Editing a nanobody against a bacterial DUF6841 domain-containing protein

Target, a DUF6841 domain-containing protein: MKHPDRTTLLATLLLTISVSLLSNAPAAGQELSAAQTALIEAQAQRHVERYYNFYYERNPEALSTEIFTLPWYTLGANGITARSTEAENLAFFSSAIAGLLDRGWDKSTFRTKTVCVLNAGSAIVSGTNTRSRADGSIMSVGGVSYMLGTTSEGWRIFSFASHPPDKLLDCADG

Starting nanobody, numbered sequentially along its chain: QVQLQESGGGLVQAGGSLRLSCAASGSISSADAVGWYRQAPGKQREFVAISRPGGTRYAGSVKGRFTISRDNAKNTVYLQMNSLEPEDTAVYYCNVWLGRTLYWGQGTQVTVSA

Predicted structure:
Amino acid sequence: MKHPDRTTLLATLLLTISVSLLSNAPAAGQELSAAQTALIEAQAQRHVERYYNFYYERNPEALSTEIFTLPWYTLGANGITARSTEAENLAFFSSAIAGLLDRGWDKSTFRTKTVCVLNAGSAIVSGTNTRSRADGSIMSVGGVSYMLGTTSEGWRIFSFASHPPDKLLDCADG
Amino acid sequence: QVQLQESGGGLVQAGGSLRLSCAASGSISSADAVGWYRQAPGKQREFVAISRPGGTRYAGSVKGRFTISRDNAKNTVYLQMNSLEPEDTAVYYCNVWLGRTLYWGQGTQVTVSA
């Protein structure tokens, strides 16, 4: 058994200080501090940036394993589609890259309009995807809204919807 | 049906240089992208460099030290690695996006000793 004398008193004092500091932090589902909100915004933004970087790299393997939950969903005009395995993801992103390259695509650029922090573990990132050719000419501009959450492996995209670029989300009081 | 084989890896002291080669079994002149990746033990495979018609990009950790290039006449992709650091120790893989397929090499070990 541990000696409860000075070590226990030190641990009790440290726990008291820790409880005071934690009592200022919101629990899951409670209001977040401005600092916590800014951190989550940056994390969600960086994860969407990683997604676009893997397209830039022509890296369907990273797209299939590092960006999305399994399953994950596309919310389209004709309904919801899912990818449930890494093999399905790899096939999906390999085909997407190949199809883009066939049309003369060079890169996609995401410009964030808003990041809506929903709670400590979830956010929506809404913005535009501009696709361009090697000479810098624009192929298309579309709107996209990504739903992200935390997992044991870090942030992941759970779903997204593509939409007109003038339908971007706006977060009141966000 | 393109095979890629890396060479030029090995042991080098910190501050040294290596040039990796990636020989393709067929023409790469129409490749949409050529790239280099690396994987250190216990880590995920990470991006190093890519060359595309629209430009070249490097990972921040290697920018200014590494240069990707290719020689289409030799069907070979290169990675010139200068000012090597122990953190550059990894298996290095080349890849080529050709037609509708991403082809990967087998990898070559680079070890940078202090």
């Amino acid at each position: 058994m541990k000696h409860p004398d000075r070590t226990t008193l030190l641990a009790t004092l440290l726990l008291t200080i820790s409880v005071s500091l934690l009592s200022n932090a919101p629990a899951a589902g409670q209001e977040l501090s401005a600092a916590q909100t800014a951190l989550i915004e940056a994390q969600a933004q960086r994860h969407v940036e990683r997604y676009y970087n893997f397209y830039y790299e022509r890296n369907p393997e990273a797209l299939s394993t590092e960006i999305f939950t399994l399953p994950w969903y596309t919310l389209g005009a004709n309904g919801i589609t899912a990818r449930s395995t890494e093999a399905e993801n790899l096939a999906f992103f390999s085909s997407a890259i190949a199809g883009l390259l066939d049309r003369g695509w060079d890169k996609s650029t995401f410009r964030t309009k808003t990041v809506c922090v929903l709670n400590a573990g979830s956010a929506i990132v809404s913005g535009t995807n501009t696709r361009s050719r090697a000479d810098g000419s624009i192929m298309s501009v579309g709107g996209v809204s990504y739903m992200l959450g935390t997992t044991s492996e870090g942030w992941r995209i759970f779903s997204f919807a593509s939409h007109p670029p003038d339908k971007l989300l706006d977060c009141a009081d966000g | 049906q393109v095979q890629l084989q890396e060479s030029g890896g090995g042991l080098v002291q910190a501050g040294g240089s290596l040039r990796l080669s990636c020989a393709a079994s067929g023409s790469i002149s129409s490749a949409d992208a050529v790239g280099w990746y690396r994987q250190a033990p216990g880590k995920q495979r990470e991006f190093v460099a890519i060359s595309r018609p629209g430009g070249t990009r490097y990972a921040g950790s290697v920018k200014g030290r590494f240069t990707i290039s290719r020689d289409n006449a030799k069907n070979t992709v290169y990675l010139q690695m200068n000012s090597l650091e122990p953190e550059d120790t990894a298996v290095y893989y080349c890849n080529v996006w050709l037609g509708r397929t991403l082809y990967w090499g087998q990898g070559t070990q680079v070890t940078v000793s202090a």

All structures and effects of edits described here come from computer predictions, not measurements.

Round 1. What does Leu102Val do in the binder's CDR3? Result: It is predicted to diminish binding sharply. Leu102 only grazes target Arg58 and Pro60, yet with the shorter valine the nanobody cannot be placed reliably. Such light contacts do not explain so large a loss.

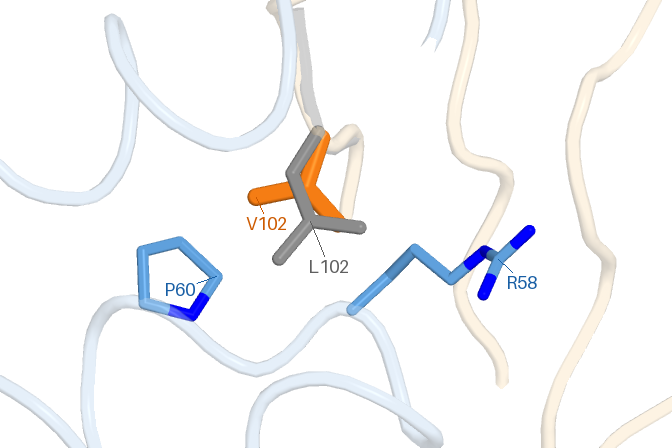
Leu102Val overlaid on the earlier pose, with the old side chain gray, the new one orange, and target Arg58 and Pro60 blue. The close-ups each come from a single predicted structure, whose polar contacts are dashed; the description keeps to bonds found in a majority of the models.

Round 2. How does Ile50Met/Arg100Gly fare? Result: The pair badly underperforms in silico, leaving no trustworthy pose. In the baseline, CDR2's Ile50 rests against target Tyr56 and Glu57, while CDR3's Arg100 meets target Ala98 and forms a salt bridge with target Asp102. Methionine changes shape and glycine removes the charge, so either could be responsible.

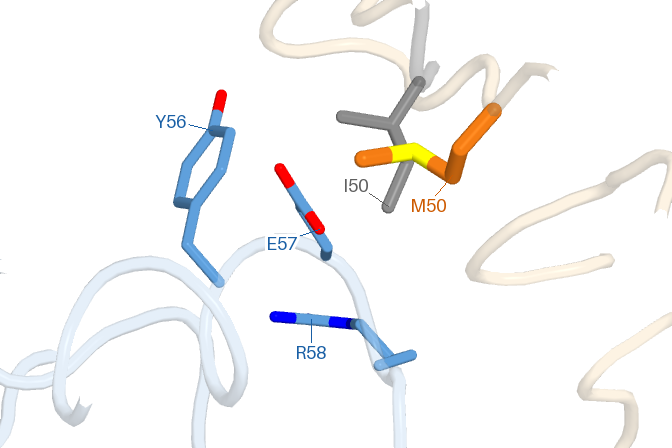
Ile50Met beside target Tyr56, Glu57 and Arg58.

Round 3. What about tyrosines in CDR1 and CDR2, Asp32Tyr/Ile50Tyr? Result: This variant is far less likely to bind, by the model, and its placement is uncertain. Bulky rings may not fit where Asp32 meets target Leu101, or where Ile50 meets target Tyr56 and Glu57.

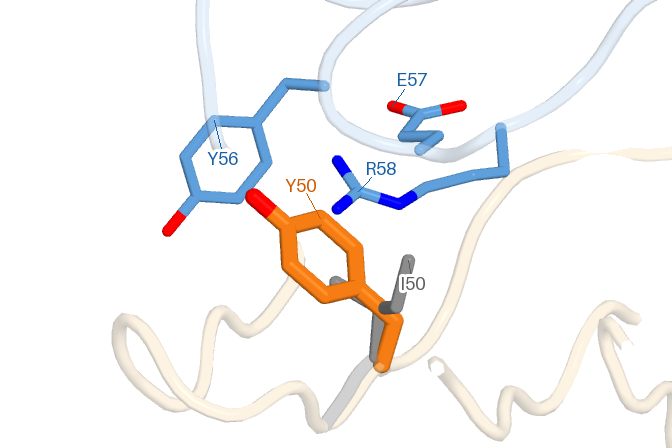
Ile50Tyr overlaid on the earlier pose, near target Tyr56, Glu57 and Arg58.

Round 4. What happens with Ile50Ser alone? Result: It is predicted to be very harmful, and no dependable complex emerges. Small, polar serine probably cannot reproduce isoleucine's hydrophobic fit against target Tyr56 and Glu57.

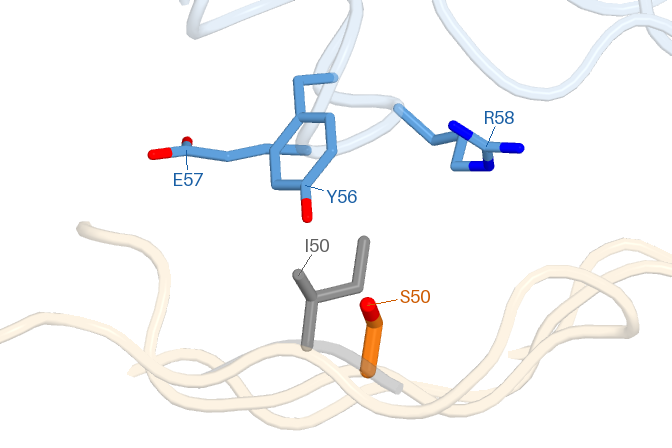
Ile50Ser with target Tyr56, Glu57 and Arg58.

Round 5. What does Ala33Ser do in CDR1? Result: It is predicted to boost binding and joins the baseline. Alanine lies against target Arg58, whereas serine only brushes it. A small polar group may suit this charged neighborhood, but the contacts give no clear explanation.

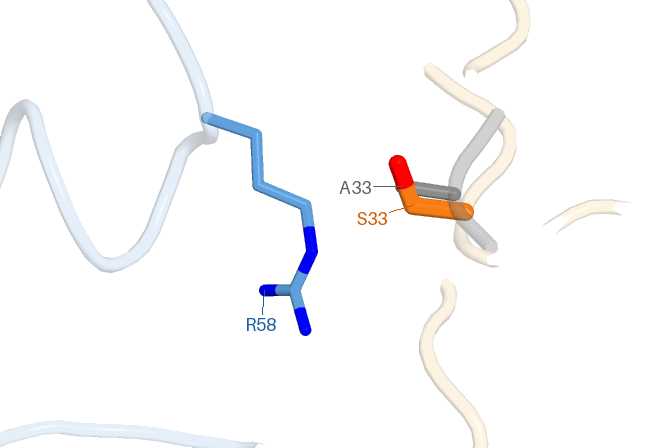
Ala33Ser next to target Arg58.

Round 6. How does Ser33His compare at the same spot? Result: It underperforms in silico, so serine stays. Histidine presses against target Glu57 and Arg58, but binder Gly54 loses its backbone hydrogen bond to target Asp106, and binder Tyr37 its packing with target Asn59. Binder Arg52's hydrogen bond to target Tyr56 switches to that residue's backbone. The larger ring may displace its neighbors.

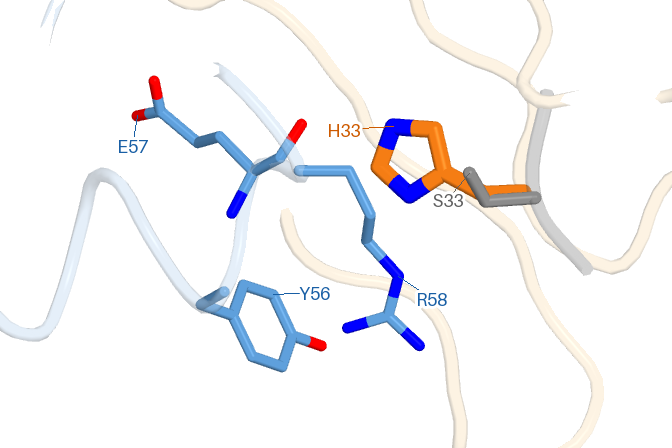
Ser33His among target Tyr56, Glu57 and Arg58.

Round 7. What comes of Asp32Glu/Leu102Val? Result: The pair is predicted to diminish binding. Glutamate keeps aspartate's contact with target Leu101, but valine gives up the packing that binder Leu102 now has with target Pro60. Shorter reach is a plausible cause, though the edits are not separated here.

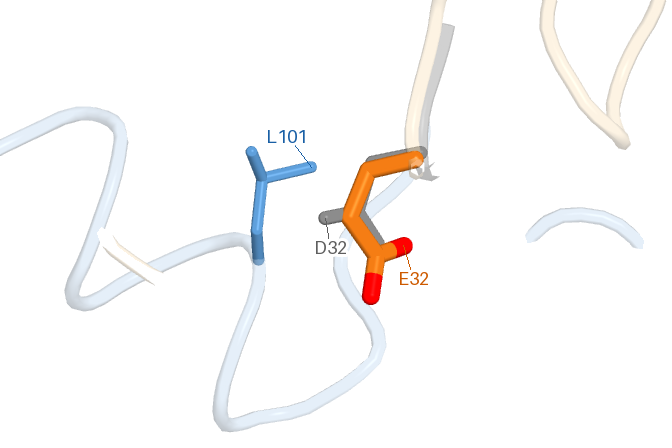
Asp32Glu beside target Leu101.

Round 8. How does CDR2 respond to Arg57Asn? Result: The nanobody is less likely to bind, by the model. Arginine hydrogen-bonds to target Asn53 and lies along target Tyr56; asparagine holds neither, probably because it is too short. Binder Ile50 also loses its packing with Tyr56.

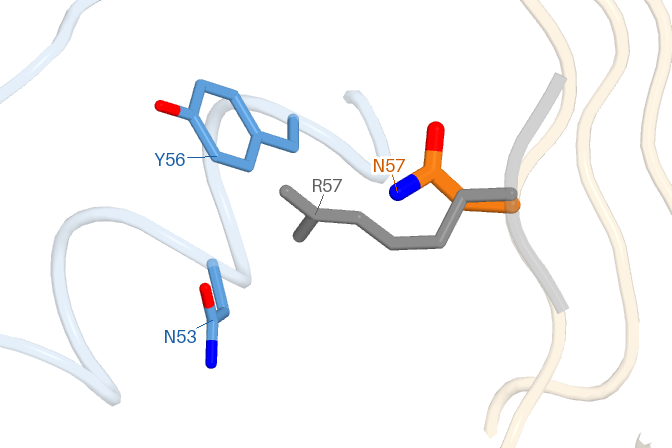
Arg57Asn with target Asn53 and Tyr56.

Round 9. What is the effect of Asp32Val in CDR1? Result: It is predicted to be harmful. Valine retains the contact with target Leu101 and adds a backbone hydrogen bond to target Arg58, which binder Ser33 now also leans on. However, binder Ile50 slips off target Tyr56, which may outweigh those gains.

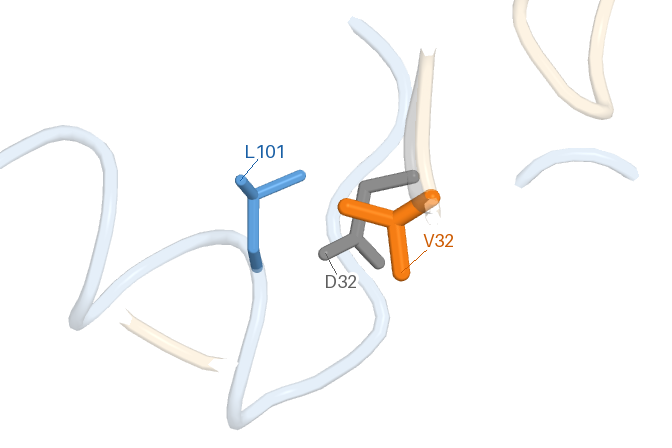
Asp32Val next to target Leu101.

Round 10. What if CDR2 takes Gly54Ala/Gly55Ala? Result: The variant underperforms in silico. Position 54 trades its backbone hydrogen bond to target Asp106 for contact with target Ala134. Position 55 still just skims target Tyr56, and binder Ile50 stops packing against that ring. The loop may need glycine's backbone freedom.

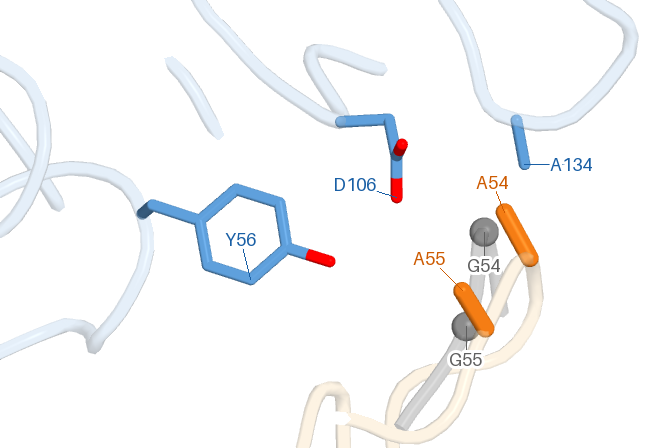
Gly54Ala/Gly55Ala near target Tyr56, Asp106 and Ala134.

Round 11. How does Ser33Thr/Ile50Leu perform? Result: It is predicted to diminish binding greatly, with no credible pose. Threonine adds a methyl group where Ser33 grazes target Arg58, and leucine moves the branch of a side chain nestled against target Tyr56, Glu57 and Arg58. Isoleucine's exact shape may matter, although threonine could contribute.

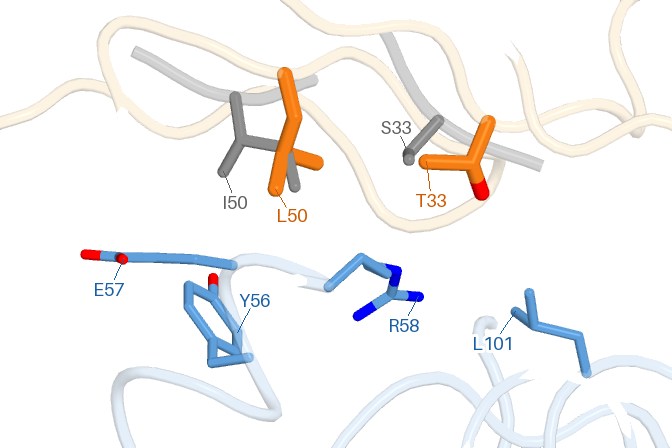
Ser33Thr/Ile50Leu with target Tyr56, Glu57, Arg58 and Leu101.

Round 12. What does Arg57Val do in CDR2? Result: It is predicted to be very harmful, leaving the binding mode unresolved. Valine's side chain cannot hydrogen-bond to target Asn53 and, like asparagine, probably lacks arginine's reach across target Tyr56.

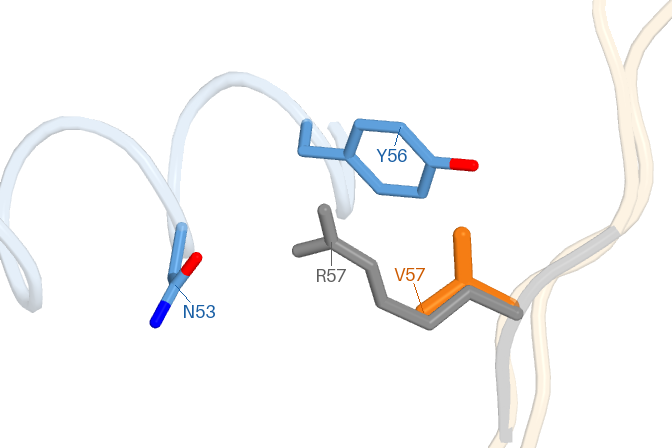
Arg57Val overlaid on the earlier pose, beside target Asn53 and Tyr56.

Round 13. What follows from replacing two charges through Asp32Leu/Arg100Tyr? Result: The design is much less likely to bind, by the model, which finds no convincing arrangement. In the baseline, Asp32 touches target Leu101, and Arg100 engages target Ala98 and Asp102. Tyrosine cannot keep the salt bridge, but a poor fit of either new side chain is also possible.

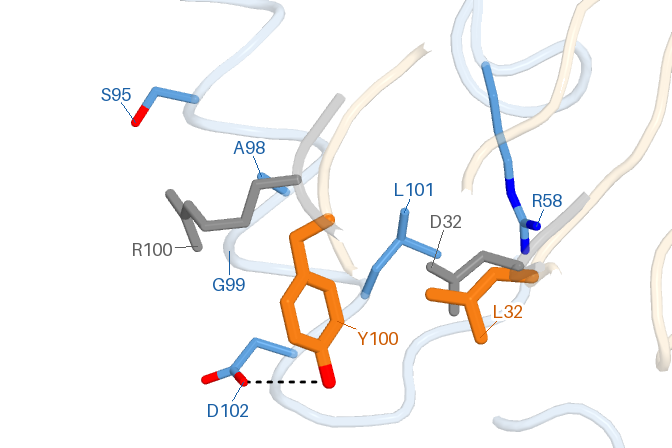
Asp32Leu/Arg100Tyr near target Arg58, Ala98, Leu101 and Asp102.

Round 14. How does Asp32Pro/Trp97Phe, in CDR1 and CDR3, fare? Result: It strongly outperforms in silico and becomes the baseline. Proline keeps the contact with target Leu101. Phenylalanine loses tryptophan's hydrogen bond to the target Arg58 backbone but still covers target Arg58, Pro60, Ile97, Ala98 and Leu101. Binder Tyr37 gains a hydrogen bond to target Glu57, and binder Leu102 reaches target Asn59 and Glu61, while binder Arg100 leaves target Ala98 and Asp102. The smaller ring may sit better on this largely hydrophobic patch, and proline may stiffen CDR1; neither can be credited alone.

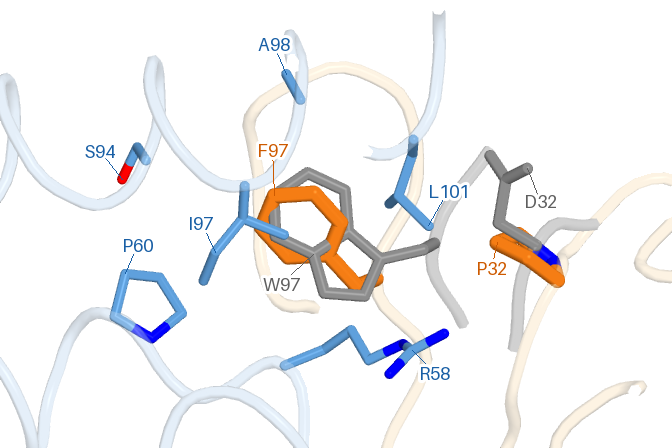
Asp32Pro/Trp97Phe with target Arg58, Pro60, Ile97, Ala98 and Leu101.

Round 15. What about Arg52His/Leu102Val, in CDR2 and CDR3? Result: The pair is predicted to be harmless but offers no clear gain, so the baseline stands. The pose shifts. Arginine's contacts with target Tyr56 and Arg58 disappear, and its salt bridge to target Asp106 gives way to a histidine hydrogen bond. Valine leaves target Asn59, Pro60 and Glu61, merely brushing target Ser94. Removing positive charge near target Arg58 and Lys107 may offset these losses, and the shifted pose may depend less on binder Leu102.

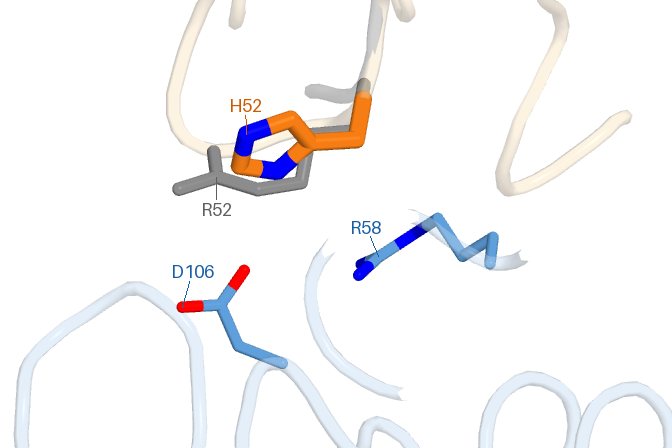
Arg52His near target Arg58 and Asp106, with the old binder overlaid on the new pose.

Round 16. What happens with Gly55Tyr/Leu102Trp? Result: It severely underperforms in silico and cannot be positioned with confidence. Gly55 has no lasting target contact, whereas Leu102 fits against target Asn59, Pro60 and Glu61. Tryptophan may crowd that site, or tyrosine may distort CDR2.

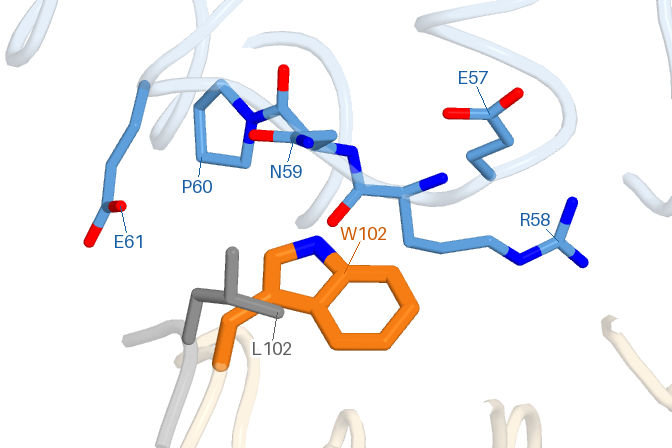
Leu102Trp overlaid on the earlier pose, along target Glu57 through Glu61.

Round 17. How does Thr56Ile/Arg100Lys compare? Result: It is predicted to be helpful, and both edits are kept. CDR2's position 56 only skims target Tyr56 before and after. Lysine stays against target Ser95 but lacks arginine's hydrogen bond to it. These contacts do not account for the gain.

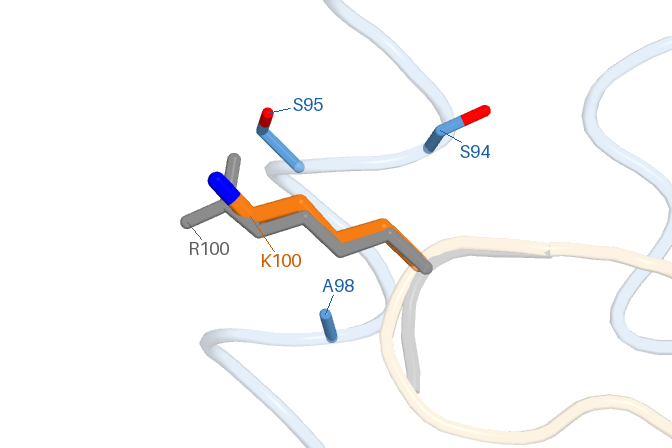
Arg100Lys beside target Ser94, Ser95 and Ala98.

Round 18. What does Pro32Ala/Gly54Tyr do? Result: It is predicted to diminish binding steeply, and no reliable pose remains. Alanine removes the proline ring next to target Leu101, while tyrosine adds bulk where Gly54's backbone bonds to target Asp106. Crowding there would agree with round 10, but neither round isolates position 54.

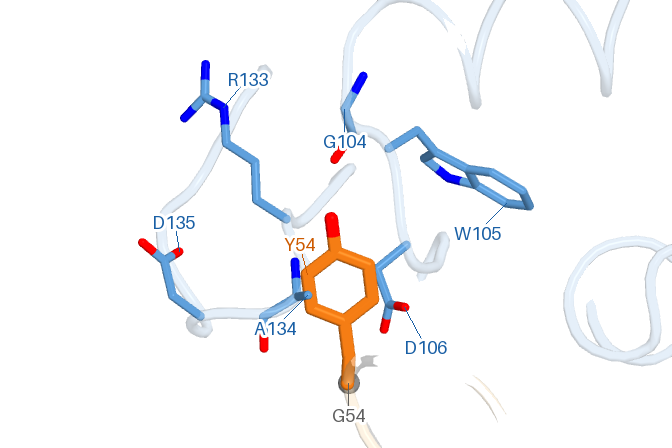
Gly54Tyr overlaid on the earlier pose, near target Trp105, Asp106 and Ala134.

The best design carries Asp32Pro/Ala33Ser/Thr56Ile/Trp97Phe/Arg100Lys and is far more likely to bind than the starting nanobody, by the model.

Final sequence: QVQLQESGGGLVQAGGSLRLSCAASGSISSAPSVGWYRQAPGKQREFVAISRPGGIRYAGSVKGRFTISRDNAKNTVYLQMNSLEPEDTAVYYCNVFLGKTLYWGQGTQVTVSA

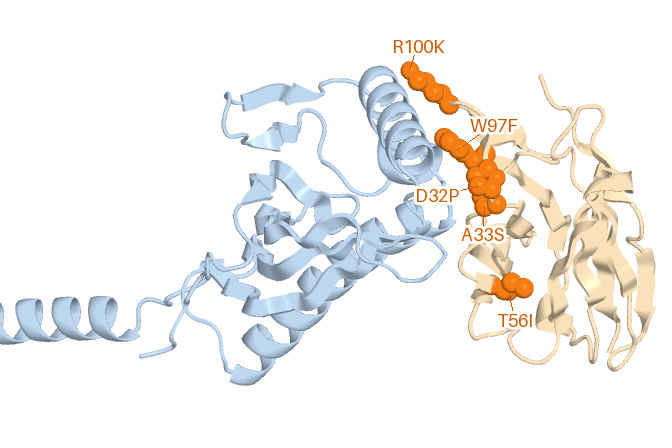
The whole final complex, with the target pale blue, the binder pale orange and side chains that differ from the start as orange spheres.

What does this target want from a binder? Around target Asn53, Tyr56 and Glu57, the predictions favor a branched, hydrophobic Ile50 and a long, hydrogen-bonding Arg57. They favor Gly54 for a backbone bond to target Asp106, which binder Arg52 also engages, though histidine is tolerated at 52 alongside Leu102Val. For the patch formed by target Pro60, Ile97, Ala98 and Leu101, they prefer aromatic Phe97 paired with Pro32, plus a small Ser33 nearby.

In the final pose, binder Leu102 covers target Asn59 through Glu61. The framework contributes too: Tyr37 hydrogen-bonds to target Glu57 and Asn59, Phe47 rests on target Glu57, and Trp104 bonds to target Glu61. Binder Ile56 and Lys100 are favored together, for unclear reasons.

The predictions argue against replacing binder Ile50, shortening Arg57 or putting histidine at 33. They also generally disfavor resizing Leu102 and, on evidence from paired edits only, enlarging Gly54 or Gly55. A new contact appears to be worth little if it disturbs existing ones at target Tyr56 or Asp106.